A nanobody against an S1 motif domain-containing protein

An arginine stands out on one strand of the target, an S1 motif domain-containing protein from Actinomycetes, bringing positive charge to a surface of hydrophobic and acidic side chains. Structures and binding effects here are model predictions, and experiments might show something different.

Target sequence: MSDLTPRRVRGTVTRHEPYGFYVDFGEKAEGVVVVTMVAQDSSESNPPFPAVGAVIDAVLLGYTEIGGEPRLSVRPQDFESLDE

Starting nanobody: QVQLVESGGGLVQAGGSLRLSCAASGRTFSIKSMGWFRQAPGKEREIVGAINWDGGSTYYADSVRGRVTISRDYAQNTVYLQMNSLKPEDTAVYYCAADPGDLSEAGLHARFFFYWGQGTQVTVSS

Here is the predicted structure of the unmutated complex.
């Protein structure tokens, strides 16, 4: 049913929030990339979010239990896990 | 995937103590943070505290600060919540949660934790 996760998706960033950003990737609900699922670099404080309107690739991790919200990641290790 | 099992709940008198445990199993190598949430009847599930698995950083909600301690047993994939000086308002179902992302204050909301246990009841009587 939702067993096509994890998988690569492509979408457009629709808005930023303090906790992360949202992506329209063609499903009914937008997915969320929580700040902890953005690629970490060497401690330059908060990682920058892609600009609103940007087209990006992400990994759909699945859907959260509490809200059913699609949960996305842009961490390199999550993309690498798809090839395993 | 990841299963979380809480234990240690029960009935305790005000001023007393309880220790909750949360054991994780399955693909636990992917977990980066674990936390405790609680939900009283008619209220939303709220954070109690959380721990960053690799770095040991901790967070505690103001309502419990100074009364709770989170610790981990890395070898057993287990997180503990020691609760002291319990009050009737601490009565709730306590849930263990885990997430593949590191701990961040901006992400400390129940909606953002990916894995959940079934909960354990804590009742504090006056």

Residues are numbered sequentially along each chain, without an antibody numbering scheme. The nanobody meets the target mainly through its CDR3 loop, helped by framework Trp116, which rests on target Glu65 and Ile66. Every mutation below lies in the binder's CDR3, and the contact partners named are the target's. Each candidate is built on and compared with the running best, initially the starting design.

1. Problem: Phe112, which packs against target Tyr19 and Val34 and makes a backbone hydrogen bond to Arg71, changes to Leu. Is predicted binding better or worse? Solution: Better, and this becomes the running best. Leu112 keeps those contacts and adds target Val32. A compact, branched side chain probably fits this hydrophobic patch more closely than a flat ring.

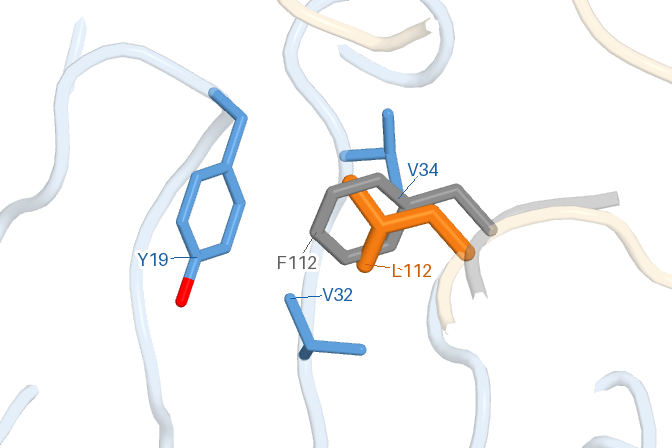
Phe112 to Leu near Tyr19, Val32 and Val34, with the old side chain gray, the new one orange and target residues blue. These views use one predicted model apiece and draw its polar contacts as dashes; the text goes by what most predictions agree on, which may be fewer bonds.

2. Problem: The mutations are Pro100 to Phe, Leu103 to Ala and Gly107 to Tyr. Pro100 rests on target Met37 and hydrogen-bonds through its backbone to Arg75, Leu103 grazes Thr36, and Gly107 grazes Tyr19 and Val34. True or false: predicted binding stays about equal? Solution: False; it is far worse. Phe100 meets target Met37 and Leu61 but loses the Arg75 bond. Tyr107 packs on Tyr19, Ala103 has no lasting contact, and binder Leu112 leaves Val34. Replacing proline and glycine may reshape the loop, though no single mutation can be blamed.

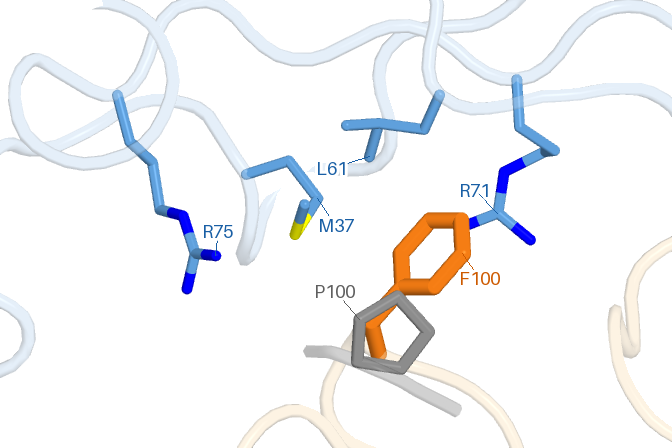
Pro100 to Phe, with target Met37, Leu61, Arg71 and Arg75.

3. Problem: Ala106 and His109, both against target Tyr19, become Asn and Tyr, while Gly107, just brushing Tyr19 and Val34, becomes Met. Tighter or looser binding in the model? Solution: Neither, really, so the running best stays. Asn106 packs on target Pro18 and Tyr19 and hydrogen-bonds to the Pro18 backbone. Met107 reaches Val34 and Thr36, and binder Asp102 gains a backbone bond to Thr36, but Tyr109 loses steady contact. Gains and losses may cancel.

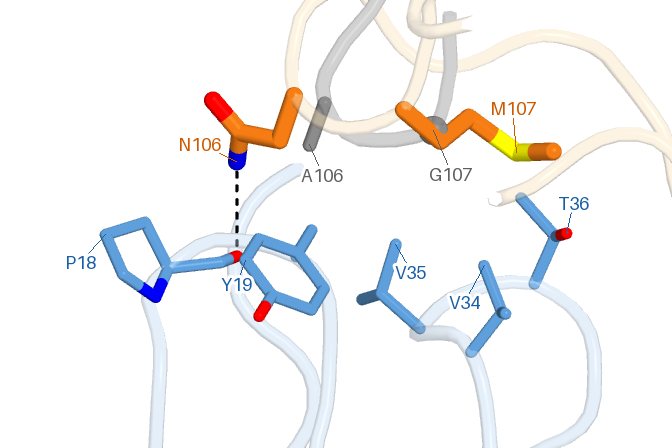
Ala106 to Asn and Gly107 to Met, with target Pro18, Tyr19, Val34 and Thr36.

4. Problem: The mutations are Gly101 to Pro, Arg111 to Leu and Phe114 to Val. Gly101 skims target Thr36, Met37 and Arg75, Arg111 forms a salt bridge with Glu69, and Phe114 lies against Leu61, Gly62 and Arg71. Do they help or harm predicted binding? Solution: They harm it greatly, leaving no reliable placement on the target. Leucine cannot make the salt bridge and valine has less reach than phenylalanine, but either, or the proline, could be responsible.

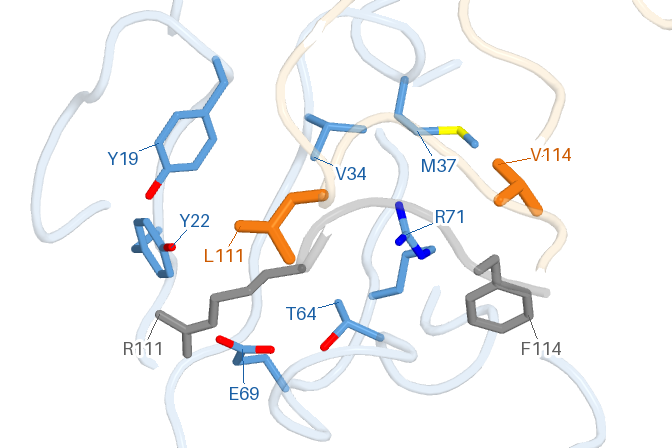
Arg111 to Leu and Phe114 to Val, with target residues including Tyr22, Glu69 and Arg71.

5. Problem: Asp99, the salt-bridge partner of target Arg71, changes to Ser. Does this weaken or strengthen the modelled association? Solution: It weakens it sharply, and the complex becomes uncertain. Serine is short and uncharged, so the lost charge pair is the likely cause.

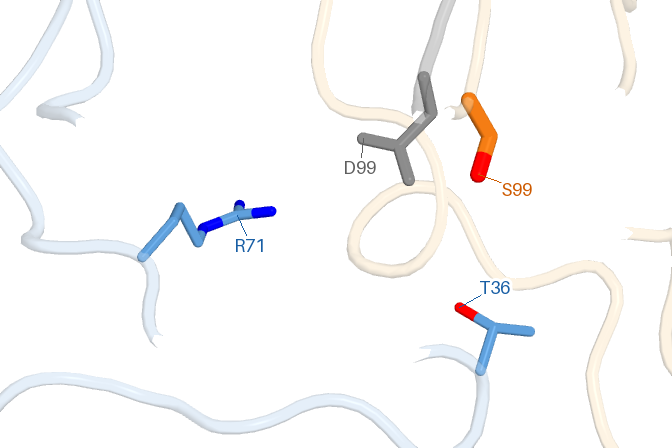
Asp99 to Ser, with target Thr36 and Arg71.

6. Problem: Leu103, in only glancing contact with target Thr36, changes to Ser. Would the candidate be expected to bind better or worse? Solution: Worse. Ser103 still grazes Thr36, while binder Pro100 loses its backbone bond to Arg75. Leucine may support the loop's shape, an effect its own target contacts would not reveal.

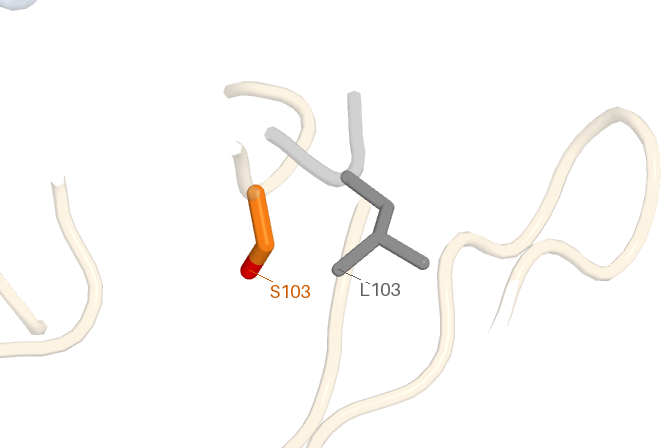
Leu103 to Ser, with no target residue near enough to be drawn.

7. Problem: Ser104, which lightly touches target Val35 and Thr36, changes to Leu. The claim is that predicted binding is about the same. True or false? Solution: False; it is worse. Leu104 packs against Thr36, but binder Leu112 slips off Val34. The added bulk may shift the loop, so a new contact need not be a gain.

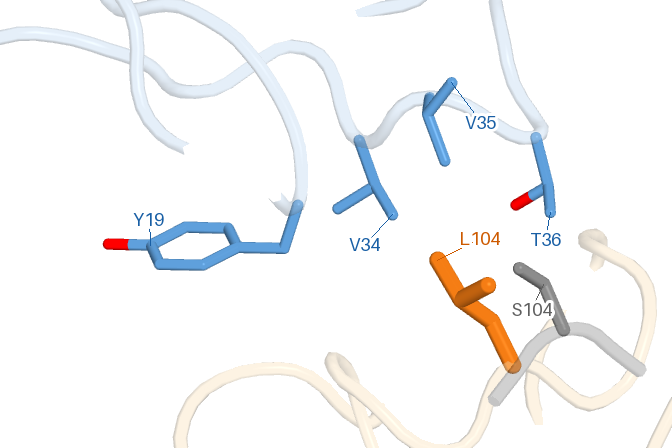
Ser104 to Leu, with target Tyr19, Val34, Val35 and Thr36.

8. Problem: Leu112 sits among target Tyr19, Val32 and Val34, its backbone bonded to Arg71. Is modelled binding tighter or looser after Leu112 to Tyr? Solution: Much looser, with no dependable bound structure. Since phenylalanine is accommodated here in the starting design, the likely trouble is tyrosine's hydroxyl, which adds length and polarity in a hydrophobic spot.

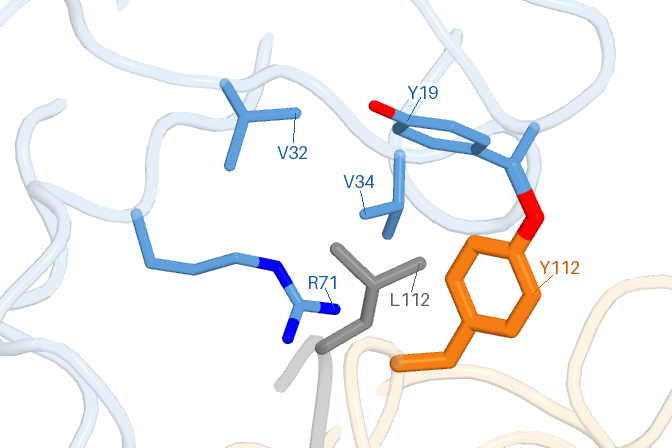
Leu112 to Tyr, with target Tyr19, Val32, Val34 and Arg71.

9. Problem: The mutations are Gly101 to Tyr, Ser104 to Asp and Ala106 to Asp. Gly101 skims target Thr36, Met37 and Arg75, Ser104 brushes Val35 and Thr36, and Ala106 rests on Tyr19. Plainly, is predicted binding helped or harmed? Solution: Badly harmed, and the model cannot place the binder with confidence. A large ring may crowd position 101, or the new charges may suit their uncharged neighbors poorly.

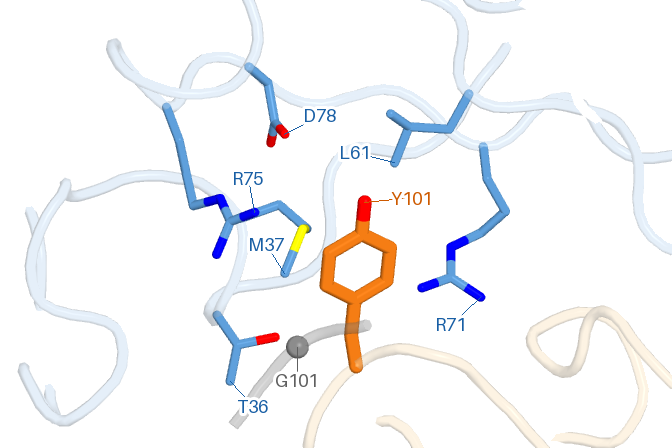
Gly101 to Tyr, with target residues including Thr36, Met37 and Arg75.

10. Problem: Asp99, paired with target Arg71, becomes Ser; Ser104, grazing Val35 and Thr36, becomes Asn; and Phe114, against Leu61, Gly62 and Arg71, becomes Tyr. Is the computed association weakened or strengthened? Solution: Greatly weakened, with no trustworthy complex. Asp99 to Ser does this by itself, so little can be learned about the other mutations.

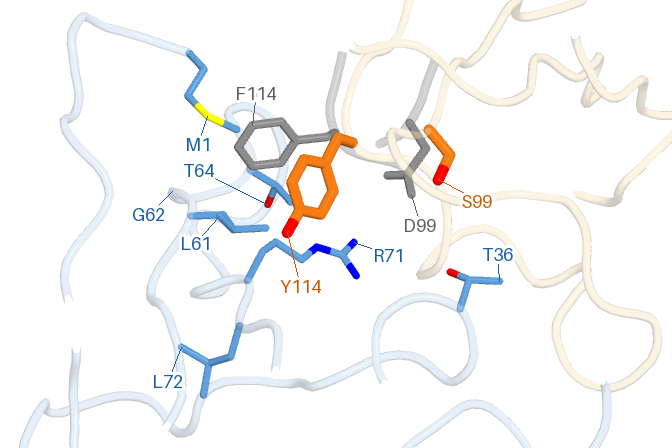
Phe114 to Tyr and Asp99 to Ser, with target residues including Leu61, Gly62 and Arg71.

11. Problem: The mutations are Asp99 to Glu, Asp102 to Gln and Leu112 to Arg. Asp99 pairs with target Arg71, Asp102 skims Thr36, and Leu112 contacts Tyr19, Val32, Val34 and Arg71. Is predicted binding better or worse than the running best? Solution: Far worse, and the binding position is unresolved. Arginine brings charge to a hydrophobic patch, a plausible cause. Glutamate keeps the negative charge at 99 with a longer reach, but its own effect is unknown.

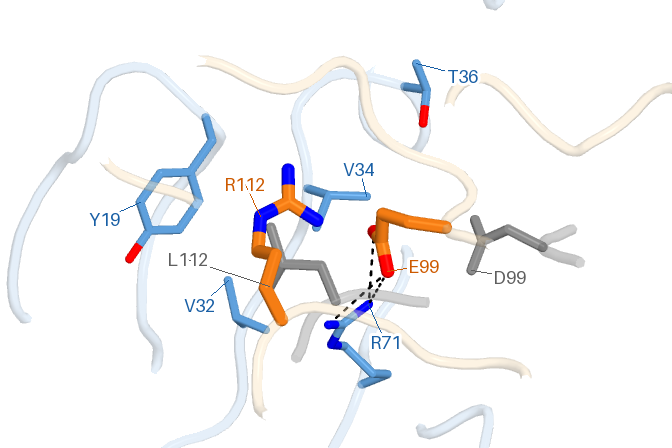
Leu112 to Arg and Asp99 to Glu, with target Tyr19, Val32, Val34, Thr36 and Arg71.

12. Problem: Arg111, salt-bridged to target Glu69, changes to Ile. True or false: the candidate and the running best are predicted to bind about equally? Solution: False; the candidate is far worse and has no convincing placement. Isoleucine offers Glu69 neither charge nor hydrogen bonds, which suggests that this bridge matters and fits the result with leucine in candidate 4.

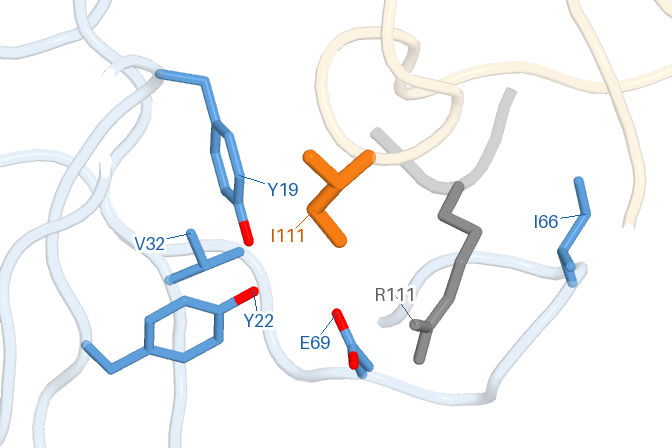
Arg111 to Ile, with target residues including Tyr19, Tyr22 and Glu69.

13. Problem: The mutations are Asp99 to Ser, Ala110 to Leu and Leu112 to Pro. Asp99 bridges to target Arg71, Ala110 brushes Ile66, and Leu112 lies on Tyr19, Val32 and Val34 while bonding to Arg71. Tighter or looser predicted binding? Solution: Much looser, without a reliable complex. Ser99 could account for this alone. Proline also lacks a backbone NH and may disturb the bond from position 112.

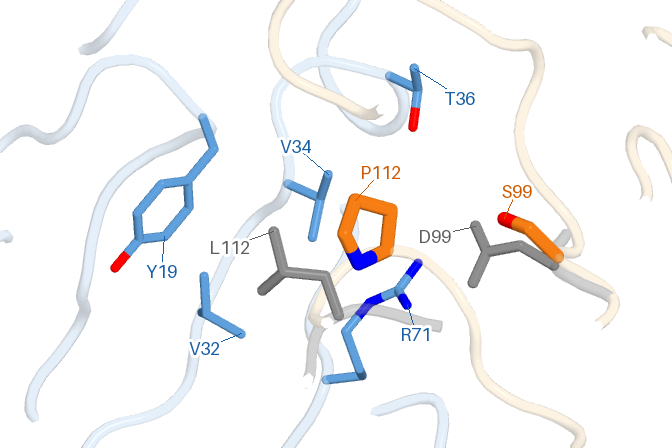
Leu112 to Pro and Asp99 to Ser, laid onto the earlier design's pose, with target Tyr19, Val32, Val34 and Arg71.

14. Problem: Ser104, near target Val35 and Thr36, becomes Ala; Leu112, on Tyr19, Val32 and Val34 and bonded to Arg71, becomes Asn; and Phe113, grazing Thr64 and Arg71, becomes Tyr. Does this help or harm modelled binding? Solution: It harms it severely, leaving the arrangement uncertain. Asparagine is about leucine's size but polar, so it is a likely suspect, though not tested alone.

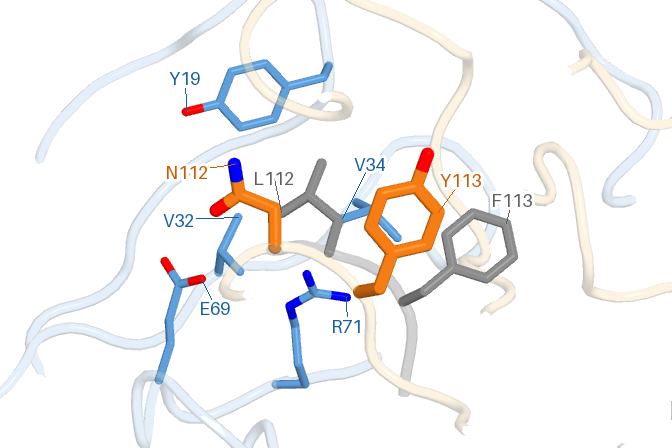
Leu112 to Asn and Phe113 to Tyr, with target Tyr19, Val32, Val34, Glu69 and Arg71.

15. Problem: The mutations are Gly101 to Ala, Glu105 to Arg and Phe114 to Met. Gly101 skims target Thr36, Met37 and Arg75, Glu105 has no lasting contact, and Phe114 covers Leu61, Gly62 and Arg71. Is the predicted association weakened or strengthened? Solution: Strengthened, and all three enter the running best. Ala101 packs on target Met37, while Arg105 makes no steady contact. Met114 keeps Gly62 and Arg71, gives up Leu61 and adds a backbone-to-backbone hydrogen bond with Glu65. Binder Asp102 now packs against and bonds to Thr36, and binder Ala106 reaches Pro18, although Leu112 loses Val34 and Trp116 loses Glu65. Flexible methionine may let the backbone settle closer, but the credit cannot be divided.

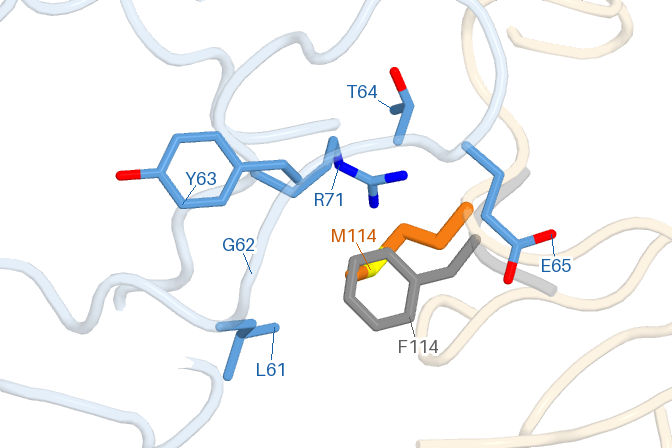
Phe114 to Met, with target Leu61 through Glu65 and Arg71.

16. Problem: Asp99, paired with target Arg71, becomes Asn; Ser104, brushing Val35 and Thr36, becomes Leu; and Met114, contacting Gly62, Glu65 and Arg71, becomes Ile. Would binding be predicted better or worse? Solution: Far worse, with no credible docking. Asparagine has aspartate's shape without its charge, again pointing to the salt bridge. However, Leu104 is unfavorable alone in candidate 7, and Ile114 may also contribute.

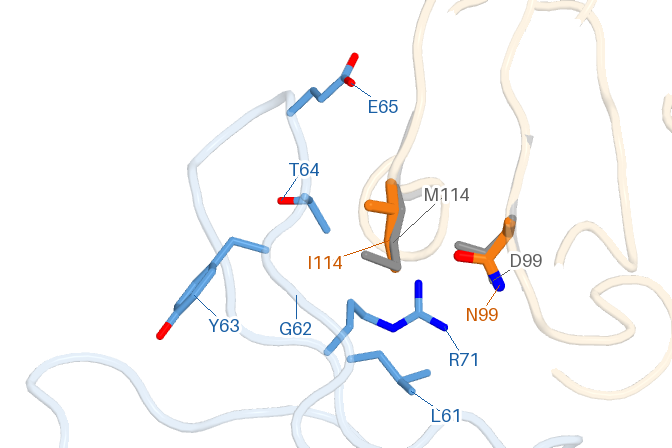
Met114 to Ile and Asp99 to Asn, laid onto the earlier design's pose, with target residues including Gly62, Glu65 and Arg71.

17. Problem: Phe113, just touching target Thr64, changes to Trp. The claim is that computed binding is about equal. True or false? Solution: True, and the running best stays. Trp113 only grazes Thr64 and Arg71, and binder Ala106 loses Pro18. This position probably lies too far to the edge for a larger ring to matter.

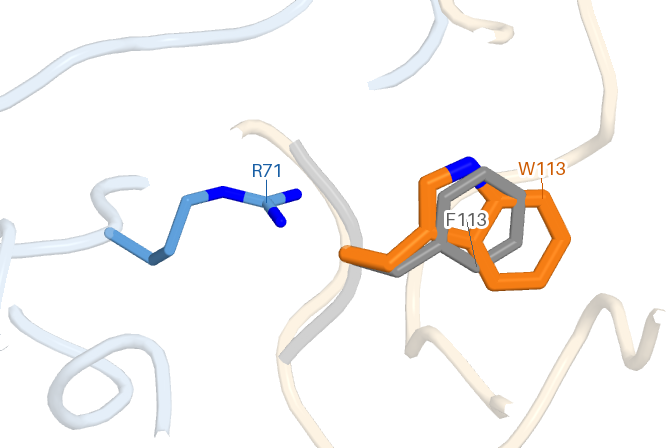
Phe113 to Trp, with target Arg71.

18. Problem: The mutations are Asp102 to Pro, His109 to Ile and Phe113 to Trp. Asp102 packs on target Thr36 and bonds to it through the backbone, His109 now has no steady contact, and Phe113 grazes Thr64. Tighter or looser binding in the model? Solution: Tighter, and all three are kept. Pro102 retains the Thr36 contacts and adds Ser42, Ile109 packs on Tyr19, and Trp113 remains peripheral. Binder Ser104 settles on Thr36, and binder Arg105 packs on Pro18 and bonds to its backbone. Meanwhile Pro100 loses Met37 and Arg75, and Ala106 loses Pro18. Since Trp113 alone changes little, loop stiffening by proline or packing by isoleucine is the likelier explanation.

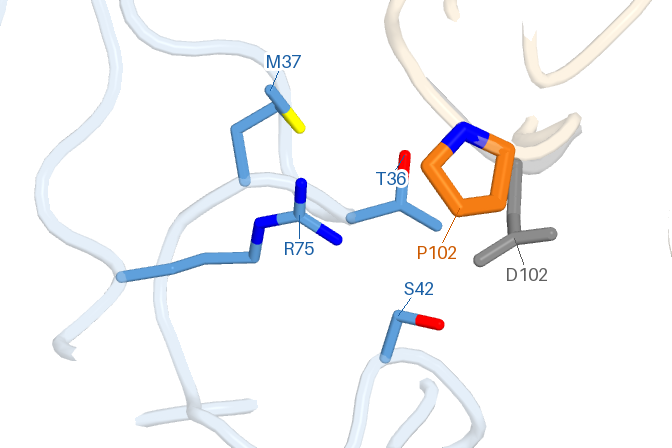
Asp102 to Pro, with target Thr36, Met37, Ser42 and Arg75.

Candidate 18 is the overall best, with a confidently modelled interface and far better predicted binding than the start. It carries Ala101, Pro102, Arg105, Ile109, Leu112, Trp113 and Met114.

Final design: QVQLVESGGGLVQAGGSLRLSCAASGRTFSIKSMGWFRQAPGKEREIVGAINWDGGSTYYADSVRGRVTISRDYAQNTVYLQMNSLKPEDTAVYYCAADPAPLSRAGLIARLWMYWGQGTQVTVSS

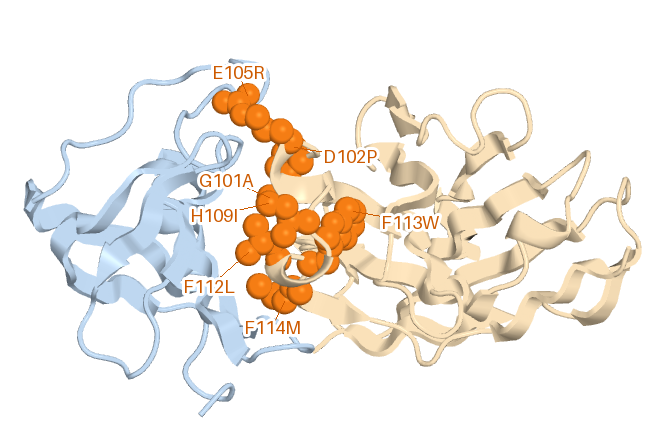
The whole final complex, with the target pale blue, the binder pale orange and the side chains that differ from the start as orange spheres.

What does this target want? The predictions favor two charge pairs: binder Asp99 with target Arg71, and binder Arg111 with target Glu69. In the final model, Arg111 also hydrogen-bonds to target Tyr19 and Tyr22. They favor a compact hydrophobic residue at binder position 112, leucine over phenylalanine, against target Tyr19 and with its backbone bonded to Arg71.

Other preferences come from grouped mutations and are less certain: small Ala101 on target Met37, rigid Pro102 by Thr36, hydrophobic Ile109 on Tyr19, and flexible Met114 along Leu61, Gly62 and Arg71, its backbone bonded to Glu65. Binder Arg105 finally lies over target Pro18, Tyr19 and Val35, hydrogen-bonding to Asn46 and the backbones of Pro18 and Ser45. Binder position 113 accepts phenylalanine or tryptophan.

The predictions argue against removing the charge at binder positions 99 or 111, placing tyrosine or probably other polar residues at 112, swapping Leu103 for serine, or enlarging Ser104 to leucine.